The site on the DnaA N-terminal domain-containing protein from Heyndrickxia poses a mixed chemical problem. Its helices present tryptophan and phenylalanine rings close to both acidic and basic side chains, so a binder must cover a greasy surface while leaving the neighboring charges with water or a suitable partner. The binder here is a nanobody (VHH) of 118 residues. All structures and outcomes below are computed, and none has been measured.

Target sequence: MENDALWQEVMEELKLSIEPNALKTWFKHARIHRIDKSEMVIYATNEFAADWMRKHFLQDVKSAVKKVLPTIDKVKISYEENSQEQKGV

Starting nanobody: QVQLVESGGGLVQAGGSLRLSCAASGSVSSLYYMGWYRQAPGKQRDFLAVINSSGSSFYADSVKGRFTISRDNAKNTAYLQMNSLKVEDTAVYYCAADERGDDSPAYWGQGTQVTVSS

Predicted structure:
Amino acid sequence: MENDALWQEVMEELKLSIEPNALKTWFKHARIHRIDKSEMVIYATNEFAADWMRKHFLQDVKSAVKKVLPTIDKVKISYEENSQEQKGV
Amino acid sequence: QVQLVESGGGLVQAGGSLRLSCAASGSVSSLYYMGWYRQAPGKQRDFLAVINSSGSSFYADSVKGRFTISRDNAKNTAYLQMNSLKVEDTAVYYCAADERGDDSPAYWGQGTQVTVSS
């Protein structure tokens, strides 16, 4: 439960740097998978979303995470291997 | 070196449809993502849709259900089928393409105007 609260705080910070349409699109199902000492692992919706977020939003995510949990030195964006691939409606 | 050329823009009445094309040429074998963005005067460039070389796609919520992105890898061309067009869809539409990888450059087309009249 603490990770869900931390993730909501990170999302509030991301609203300050990522335009709303992009934030809703790419972070819709994003969550903290685990925190190990100074590393946070974030799961995206699927592999496509994880790759896109690493390419386009990694610095925004690092900045937001650092503000919420300053002990984090490394952020990894990944996905759950069995997650469904997102498609248009 | 990659060049992107959009086509298919124009004037259409509200409720109508348009199909945009984006043809890629040059060193196209490295392209992984192709996508569409738009920009209305005085506004930020908005993401619309992106498709990877495997055919998986993502859409902005604002266009999901009305717009469909597709891709013909043999022709190195992406398409945006736009249905149920609204006056709010009036903008310059840009094609973009990316290689896979965090450090790869993005390529942009010149843009094509879409004007939706009531």

Residues are numbered sequentially along each chain, without an antibody numbering scheme. Each step makes substitutions in the parent, the best nanobody so far, and is judged against it.

## Step 1: F58L

F58L is disfavored by the calculation. In the parent, Phe58 of CDR2 rests against the target's Trp26, Asn46, Phe48 and Ala49; with leucine, no reliable binding arrangement emerges. Leucine is also hydrophobic, but its branched shape may be a poor stand-in for a flat ring here.

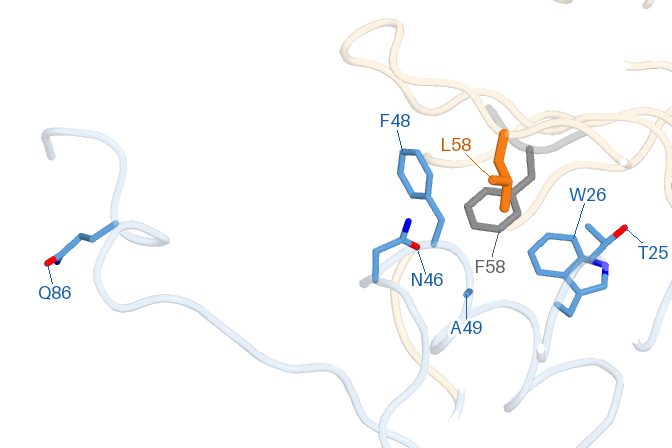
F58L near target Trp26, Asn46, Phe48 and Ala49, with the old side chain gray, the new one orange and the target's residues blue. The close-ups each come from a single predicted structure, whose polar contacts are dashed; the text follows the consensus of the predictions, so the two can differ.

## Step 2: Y59M/D98K

The pair Y59M/D98K comes out behind in the prediction. The parent's Tyr59, in CDR2, only grazes the target, whereas its Asp98, in CDR3, lies against target Lys55 and hydrogen-bonds to His56. The variant cannot be placed with confidence. A lysine facing Lys55 could be repelled, though the two substitutions are not tested separately.

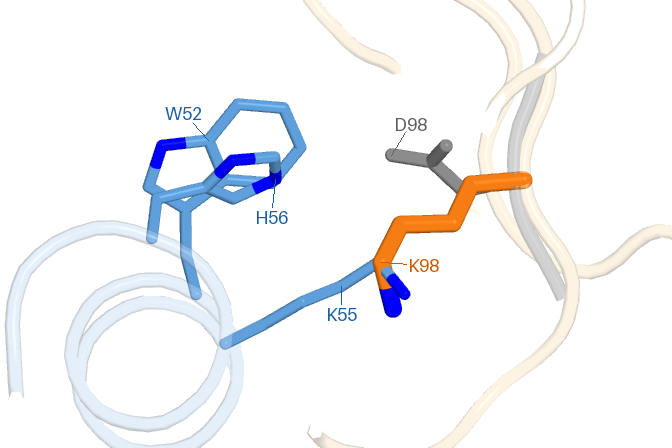
D98K, laid onto the parent's pose, with target Trp52, Lys55 and His56.

## Step 3: N52D

The calculation disfavors N52D. Asn52 in CDR2 sits against the target's Phe48, and the aspartate variant has no dependable pose. The two side chains are similar in size, so the likely cost is holding a negative charge against a nonpolar ring.

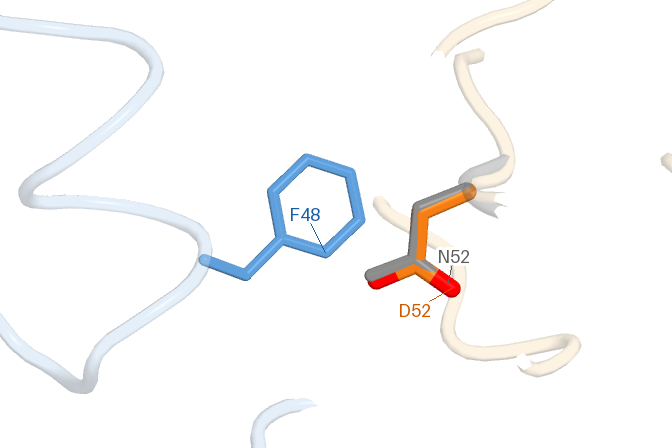
N52D, superposed on the parent's pose, beside target Phe48.

## Step 4: V50G/S104D

V50G/S104D falls behind the parent in the prediction. Val50 in CDR2 touches the target's Trp26, Phe48 and Trp52, while Ser104 in CDR3 hydrogen-bonds to target Lys55 through both backbone and side chain. The variant's position is uncertain, and either substitution could be responsible.

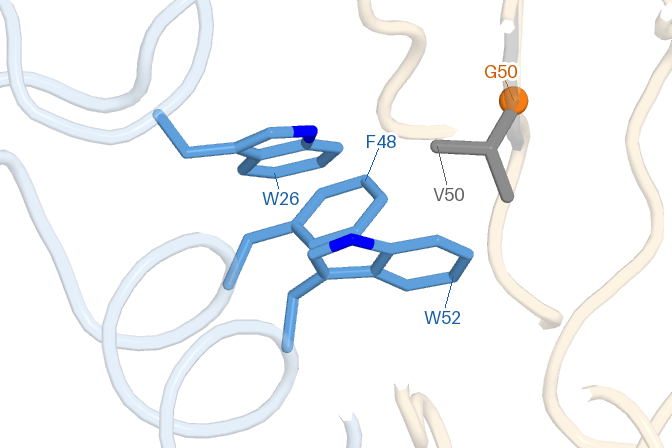
V50G, laid onto the parent's pose, among target Trp26, Phe48 and Trp52.

## Step 5: V50G

On its own, V50G is also disfavored by the calculation, again without a trustworthy pose. Glycine removes the side chain that meets those target rings, probably leaving a hollow in the hydrophobic contact. This could account for step 4, so the effect of S104D remains unknown.

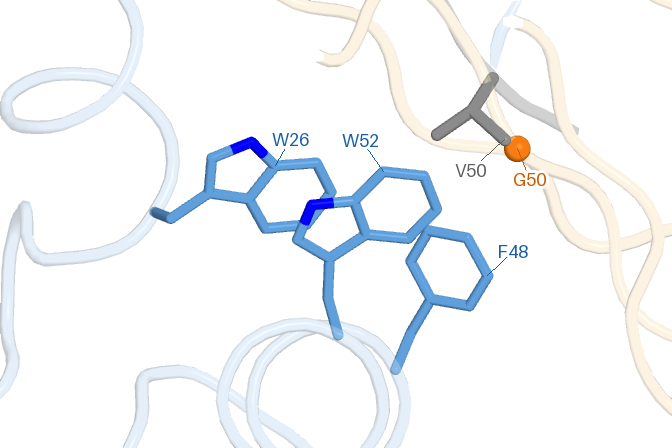
V50G with target Trp26, Phe48 and Trp52.

## Step 6: Y33L

With Y33L, the nanobody comes out behind in the prediction. Tyr33 in CDR1 packs against the target's Phe48 and Trp52 and hydrogen-bonds to its Asp51. Leucine offers neither a ring nor a hydroxyl, which may be why the model no longer settles on a clear complex.

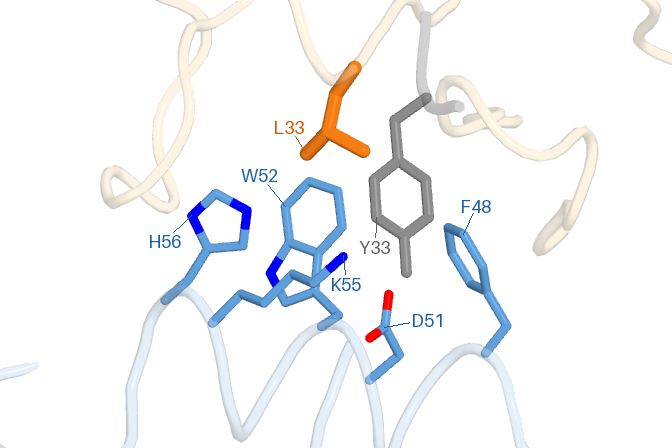
Y33L near target Phe48, Asp51 and Trp52.

## Step 7: S56T/D98G

The calculation goes against S56T/D98G. Ser56 in CDR2 lies against target Phe48, where threonine's extra methyl must find room, and glycine at 98 removes the side chain that meets target Lys55 and His56. No convincing pose results, and the cause could lie with either. The starting nanobody is still the parent.

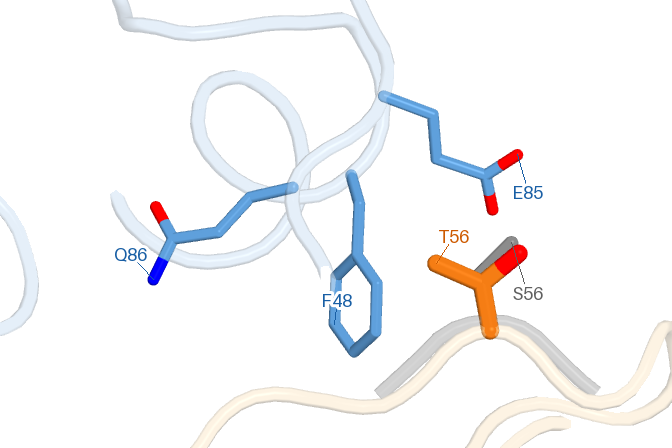
S56T, superposed on the parent's pose, near target Phe48, Glu85 and Gln86.

## Step 8: G101E/D102E

G101E/D102E comes out far ahead in the prediction and becomes the new parent. In CDR3, Glu101 keeps the backbone hydrogen bond that glycine makes to target Lys55. Asp102 only brushes the target's Arg54 and Lys55, and Glu102 has similarly light contact with Lys55 and Gln59. Elsewhere, nanobody Asp46 gains a hydrogen bond to target Asn21, and nanobody Phe58 loses touch with target Asn46.

These modest shifts do not explain so large a gain. Added negative charge may suit this basic patch, or replacing glycine may steady the loop, but neither substitution can be credited alone.

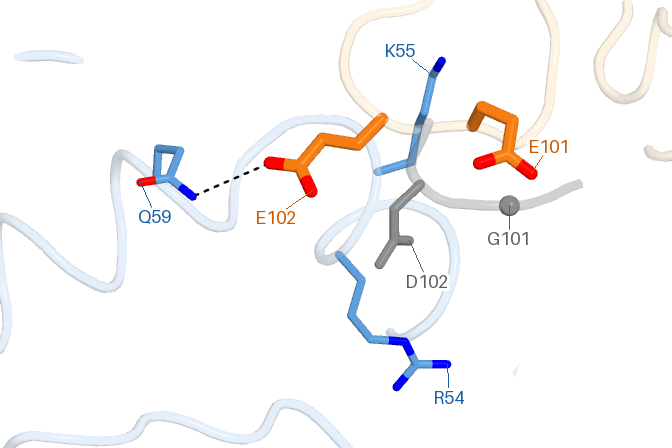
G101E/D102E with target Arg54, Lys55 and Gln59.

## Step 9: V50Q

V50Q is strongly disfavored by the calculation. The valine's contacts with target Trp26, Phe48 and Trp52 give way to a complex too uncertain to interpret. Glutamine brings a longer, polar side chain among the rings; together with the glycine result, this suggests that the position needs compact nonpolar bulk.

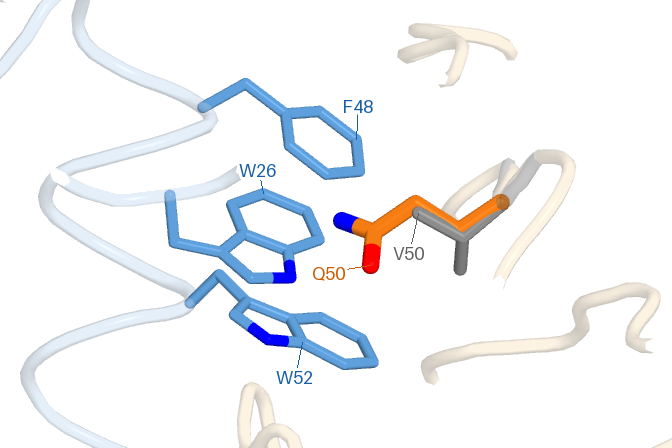
V50Q, laid onto the parent's pose, among target Trp26, Phe48 and Trp52.

## Step 10: F58A

The calculation favors F58A, which is carried forward. The parent's Phe58 contacts target Trp26, Phe48 and Ala49, whereas Ala58 keeps Trp26 and meets Val89. In the nanobody framework, Gln44 now touches target Glu19 and Phe47 touches target Ala22.

There are costs: nanobody Val50 loses target Phe48, and nanobody Asp61 loses a salt bridge to target Lys28. Nanobody Asp46 also gives up its bond to target Asn21 and lies near the like-charged Glu19. A small side chain may let the surfaces settle differently. Since leucine fares worse than phenylalanine in the earlier parent, size alone is not the explanation.

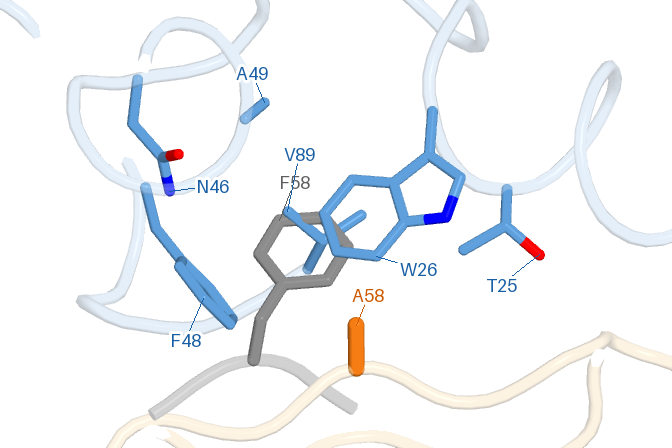
F58A with target Trp26, Phe48, Ala49 and Val89.

## Step 11: S57G

S57G comes out behind in the prediction. Ser57 in CDR2 forms a backbone-to-backbone hydrogen bond with target Val89; Gly57 loses it and only skims target Phe48. Nanobody Tyr33 and Val50 gain contacts with target His56 and Phe48, respectively, but the salt bridges from the parent's Arg100 to target Glu47 and from its Glu102 to target Arg54 disappear. Glycine's flexibility may loosen the backbone pairing.

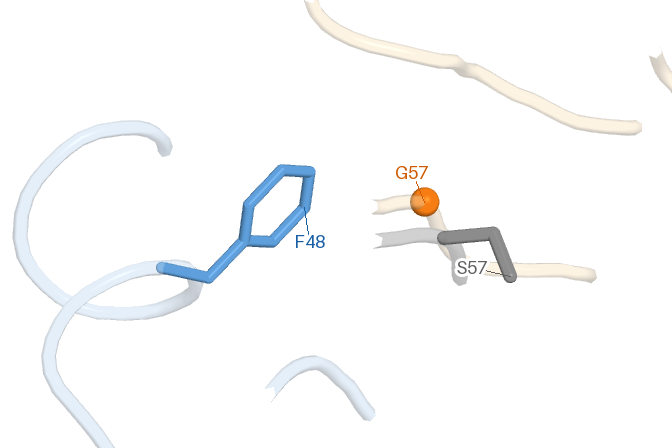
S57G beside target Phe48.

## Step 12: S57R/D98E

S57R/D98E is favored by the calculation, and both substitutions pass into the parent. Arg57 preserves the backbone bond to target Val89. Glu98 keeps the hydrogen bond to target His56, packs against that residue and forms a salt bridge with Lys55, which aspartate only touches. Nanobody Ala58 also gains target Phe48, while nanobody Glu101 loses its backbone bond to Lys55. Glutamate's extra reach is a plausible reason for the gain, although Arg57 may contribute.

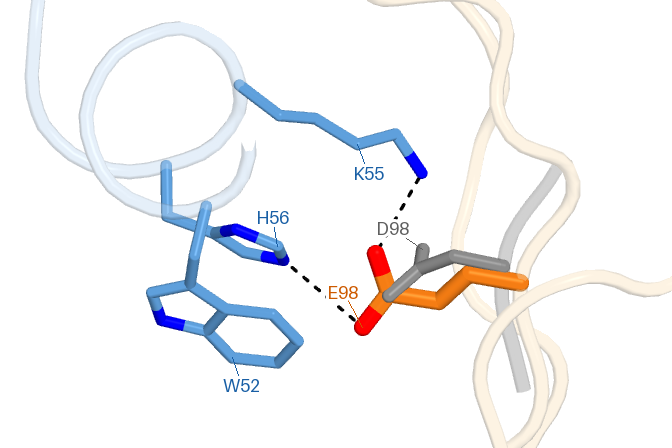
D98E with target Trp52, Lys55 and His56.

## Step 13: V50I/A58L

In the prediction, V50I/A58L lands far behind. The parent's Val50 and Ala58 share the target's Trp26, with Val50 also touching Trp52 and Ala58 touching Phe48 and Val89. Enlarging both leaves no credible pose, perhaps through crowding. Leucine at 58 echoes step 1, so isoleucine at 50 cannot be judged by itself.

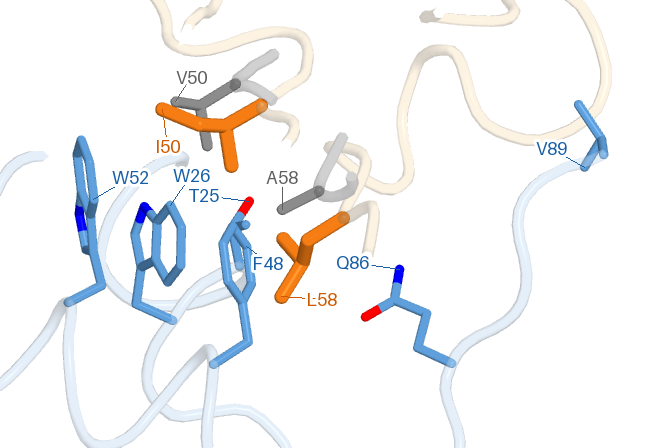
V50I/A58L near target Trp26, Phe48, Trp52 and Val89.

## Step 14: Y59H/E98M

The calculation heavily disfavors Y59H/E98M. His59, like tyrosine, makes only glancing contact with target Thr25 and Val89. Met98 packs against target Trp52 and Lys55 but loses the salt bridge to Lys55 and the hydrogen bond to His56. Nanobody Ser56 also loses a hydrogen bond to the backbone of target Lys87, and Ala58 parts from target Phe48.

New contacts from nanobody Tyr33, Val50 and Glu101 do not compensate. Loss of the acid at 98 is the likelier cause, though it is not isolated.

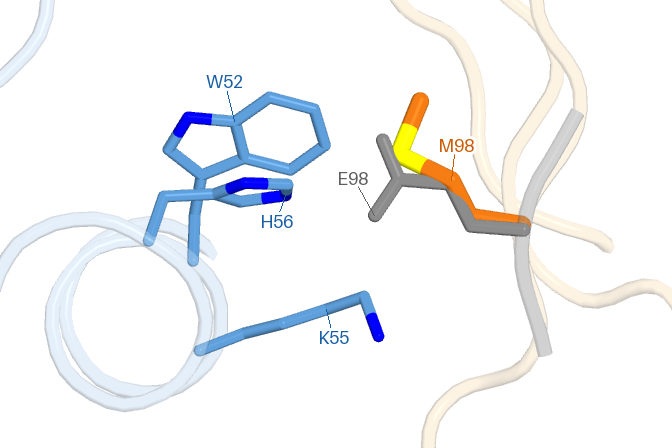
E98M with target Trp52, Lys55 and His56.

## Step 15: N52M/E98I

N52M/E98I trails the parent by a wide margin in the prediction. Methionine lengthens the side chain against target Phe48, and isoleucine cannot reproduce Glu98's polar bonds to target Lys55 and His56. The variant has no well-defined placement. Either substitution may matter, but the result fits the other variants lacking an acid at 98.

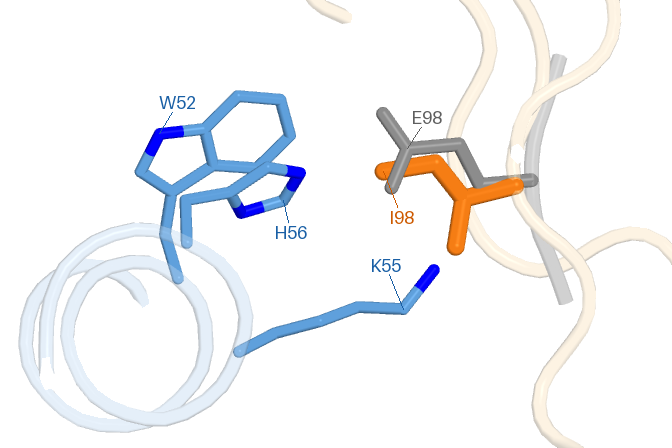
E98I, superposed on the parent's pose, with target Trp52, Lys55 and His56.

## Step 16: E99Y

E99Y comes out about level in the prediction, and the parent is retained. Glutamate and tyrosine at this CDR3 position both hydrogen-bond to target Lys55 through the backbone, which may explain why such different side chains are interchangeable.

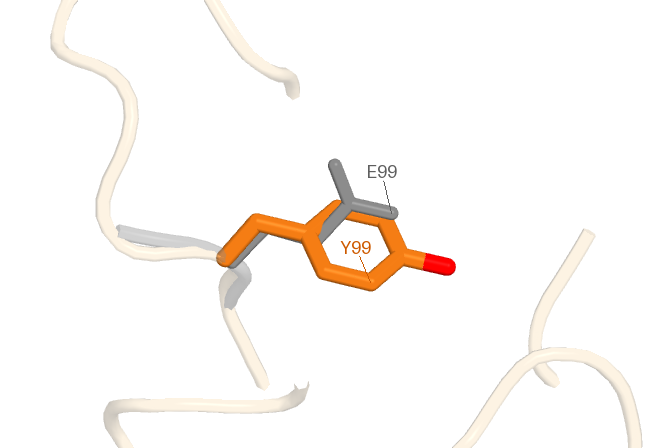
E99Y, with no target residue near enough to be drawn.

## The resulting nanobody

The best design is that of step 12, carrying S57R/F58A/D98E/G101E/D102E. It comes out far ahead of the starting nanobody in the prediction, with a confidently modelled interface.

Final sequence: QVQLVESGGGLVQAGGSLRLSCAASGSVSSLYYMGWYRQAPGKQRDFLAVINSSGSRAYADSVKGRFTISRDNAKNTAYLQMNSLKVEDTAVYYCAAEEREEDSPAYWGQGTQVTVSS

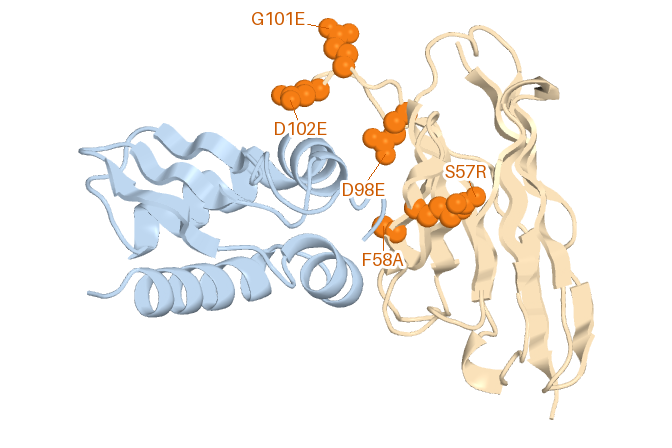
The final complex, with the target pale blue, the nanobody pale orange and the side chains that differ from the start as orange spheres.

## What this target wants

The predictions favor closely fitted cover for the target's Trp26, Phe48 and Trp52. On the nanobody, that means an aromatic Tyr33, a compact hydrophobic Val50, a neutral Asn52 and a small Ala58, with framework Phe47 adding packing and backbone bonds. Nanobody Ser56 and Arg57 hold the target's tail at Lys87 and Val89; position 57 works through its backbone and accepts serine or arginine.

At the target's Arg54, Lys55 and His56, the predictions favor an acidic CDR3. Nanobody Glu98 pairs with Lys55 and His56, and Glu102, introduced together with Glu101, pairs with Arg54. Nanobody Ser104 also bonds to Lys55, and Arg100 supplies an opposite charge for target Asp51. Nanobody position 99 appears more forgiving.

The calculations argue against leucine at nanobody positions 33 or 58, glycine or glutamine at 50, aspartate at 52 and glycine at 57. Removing the acid at 98 also looks unwise, although that evidence comes entirely from paired substitutions.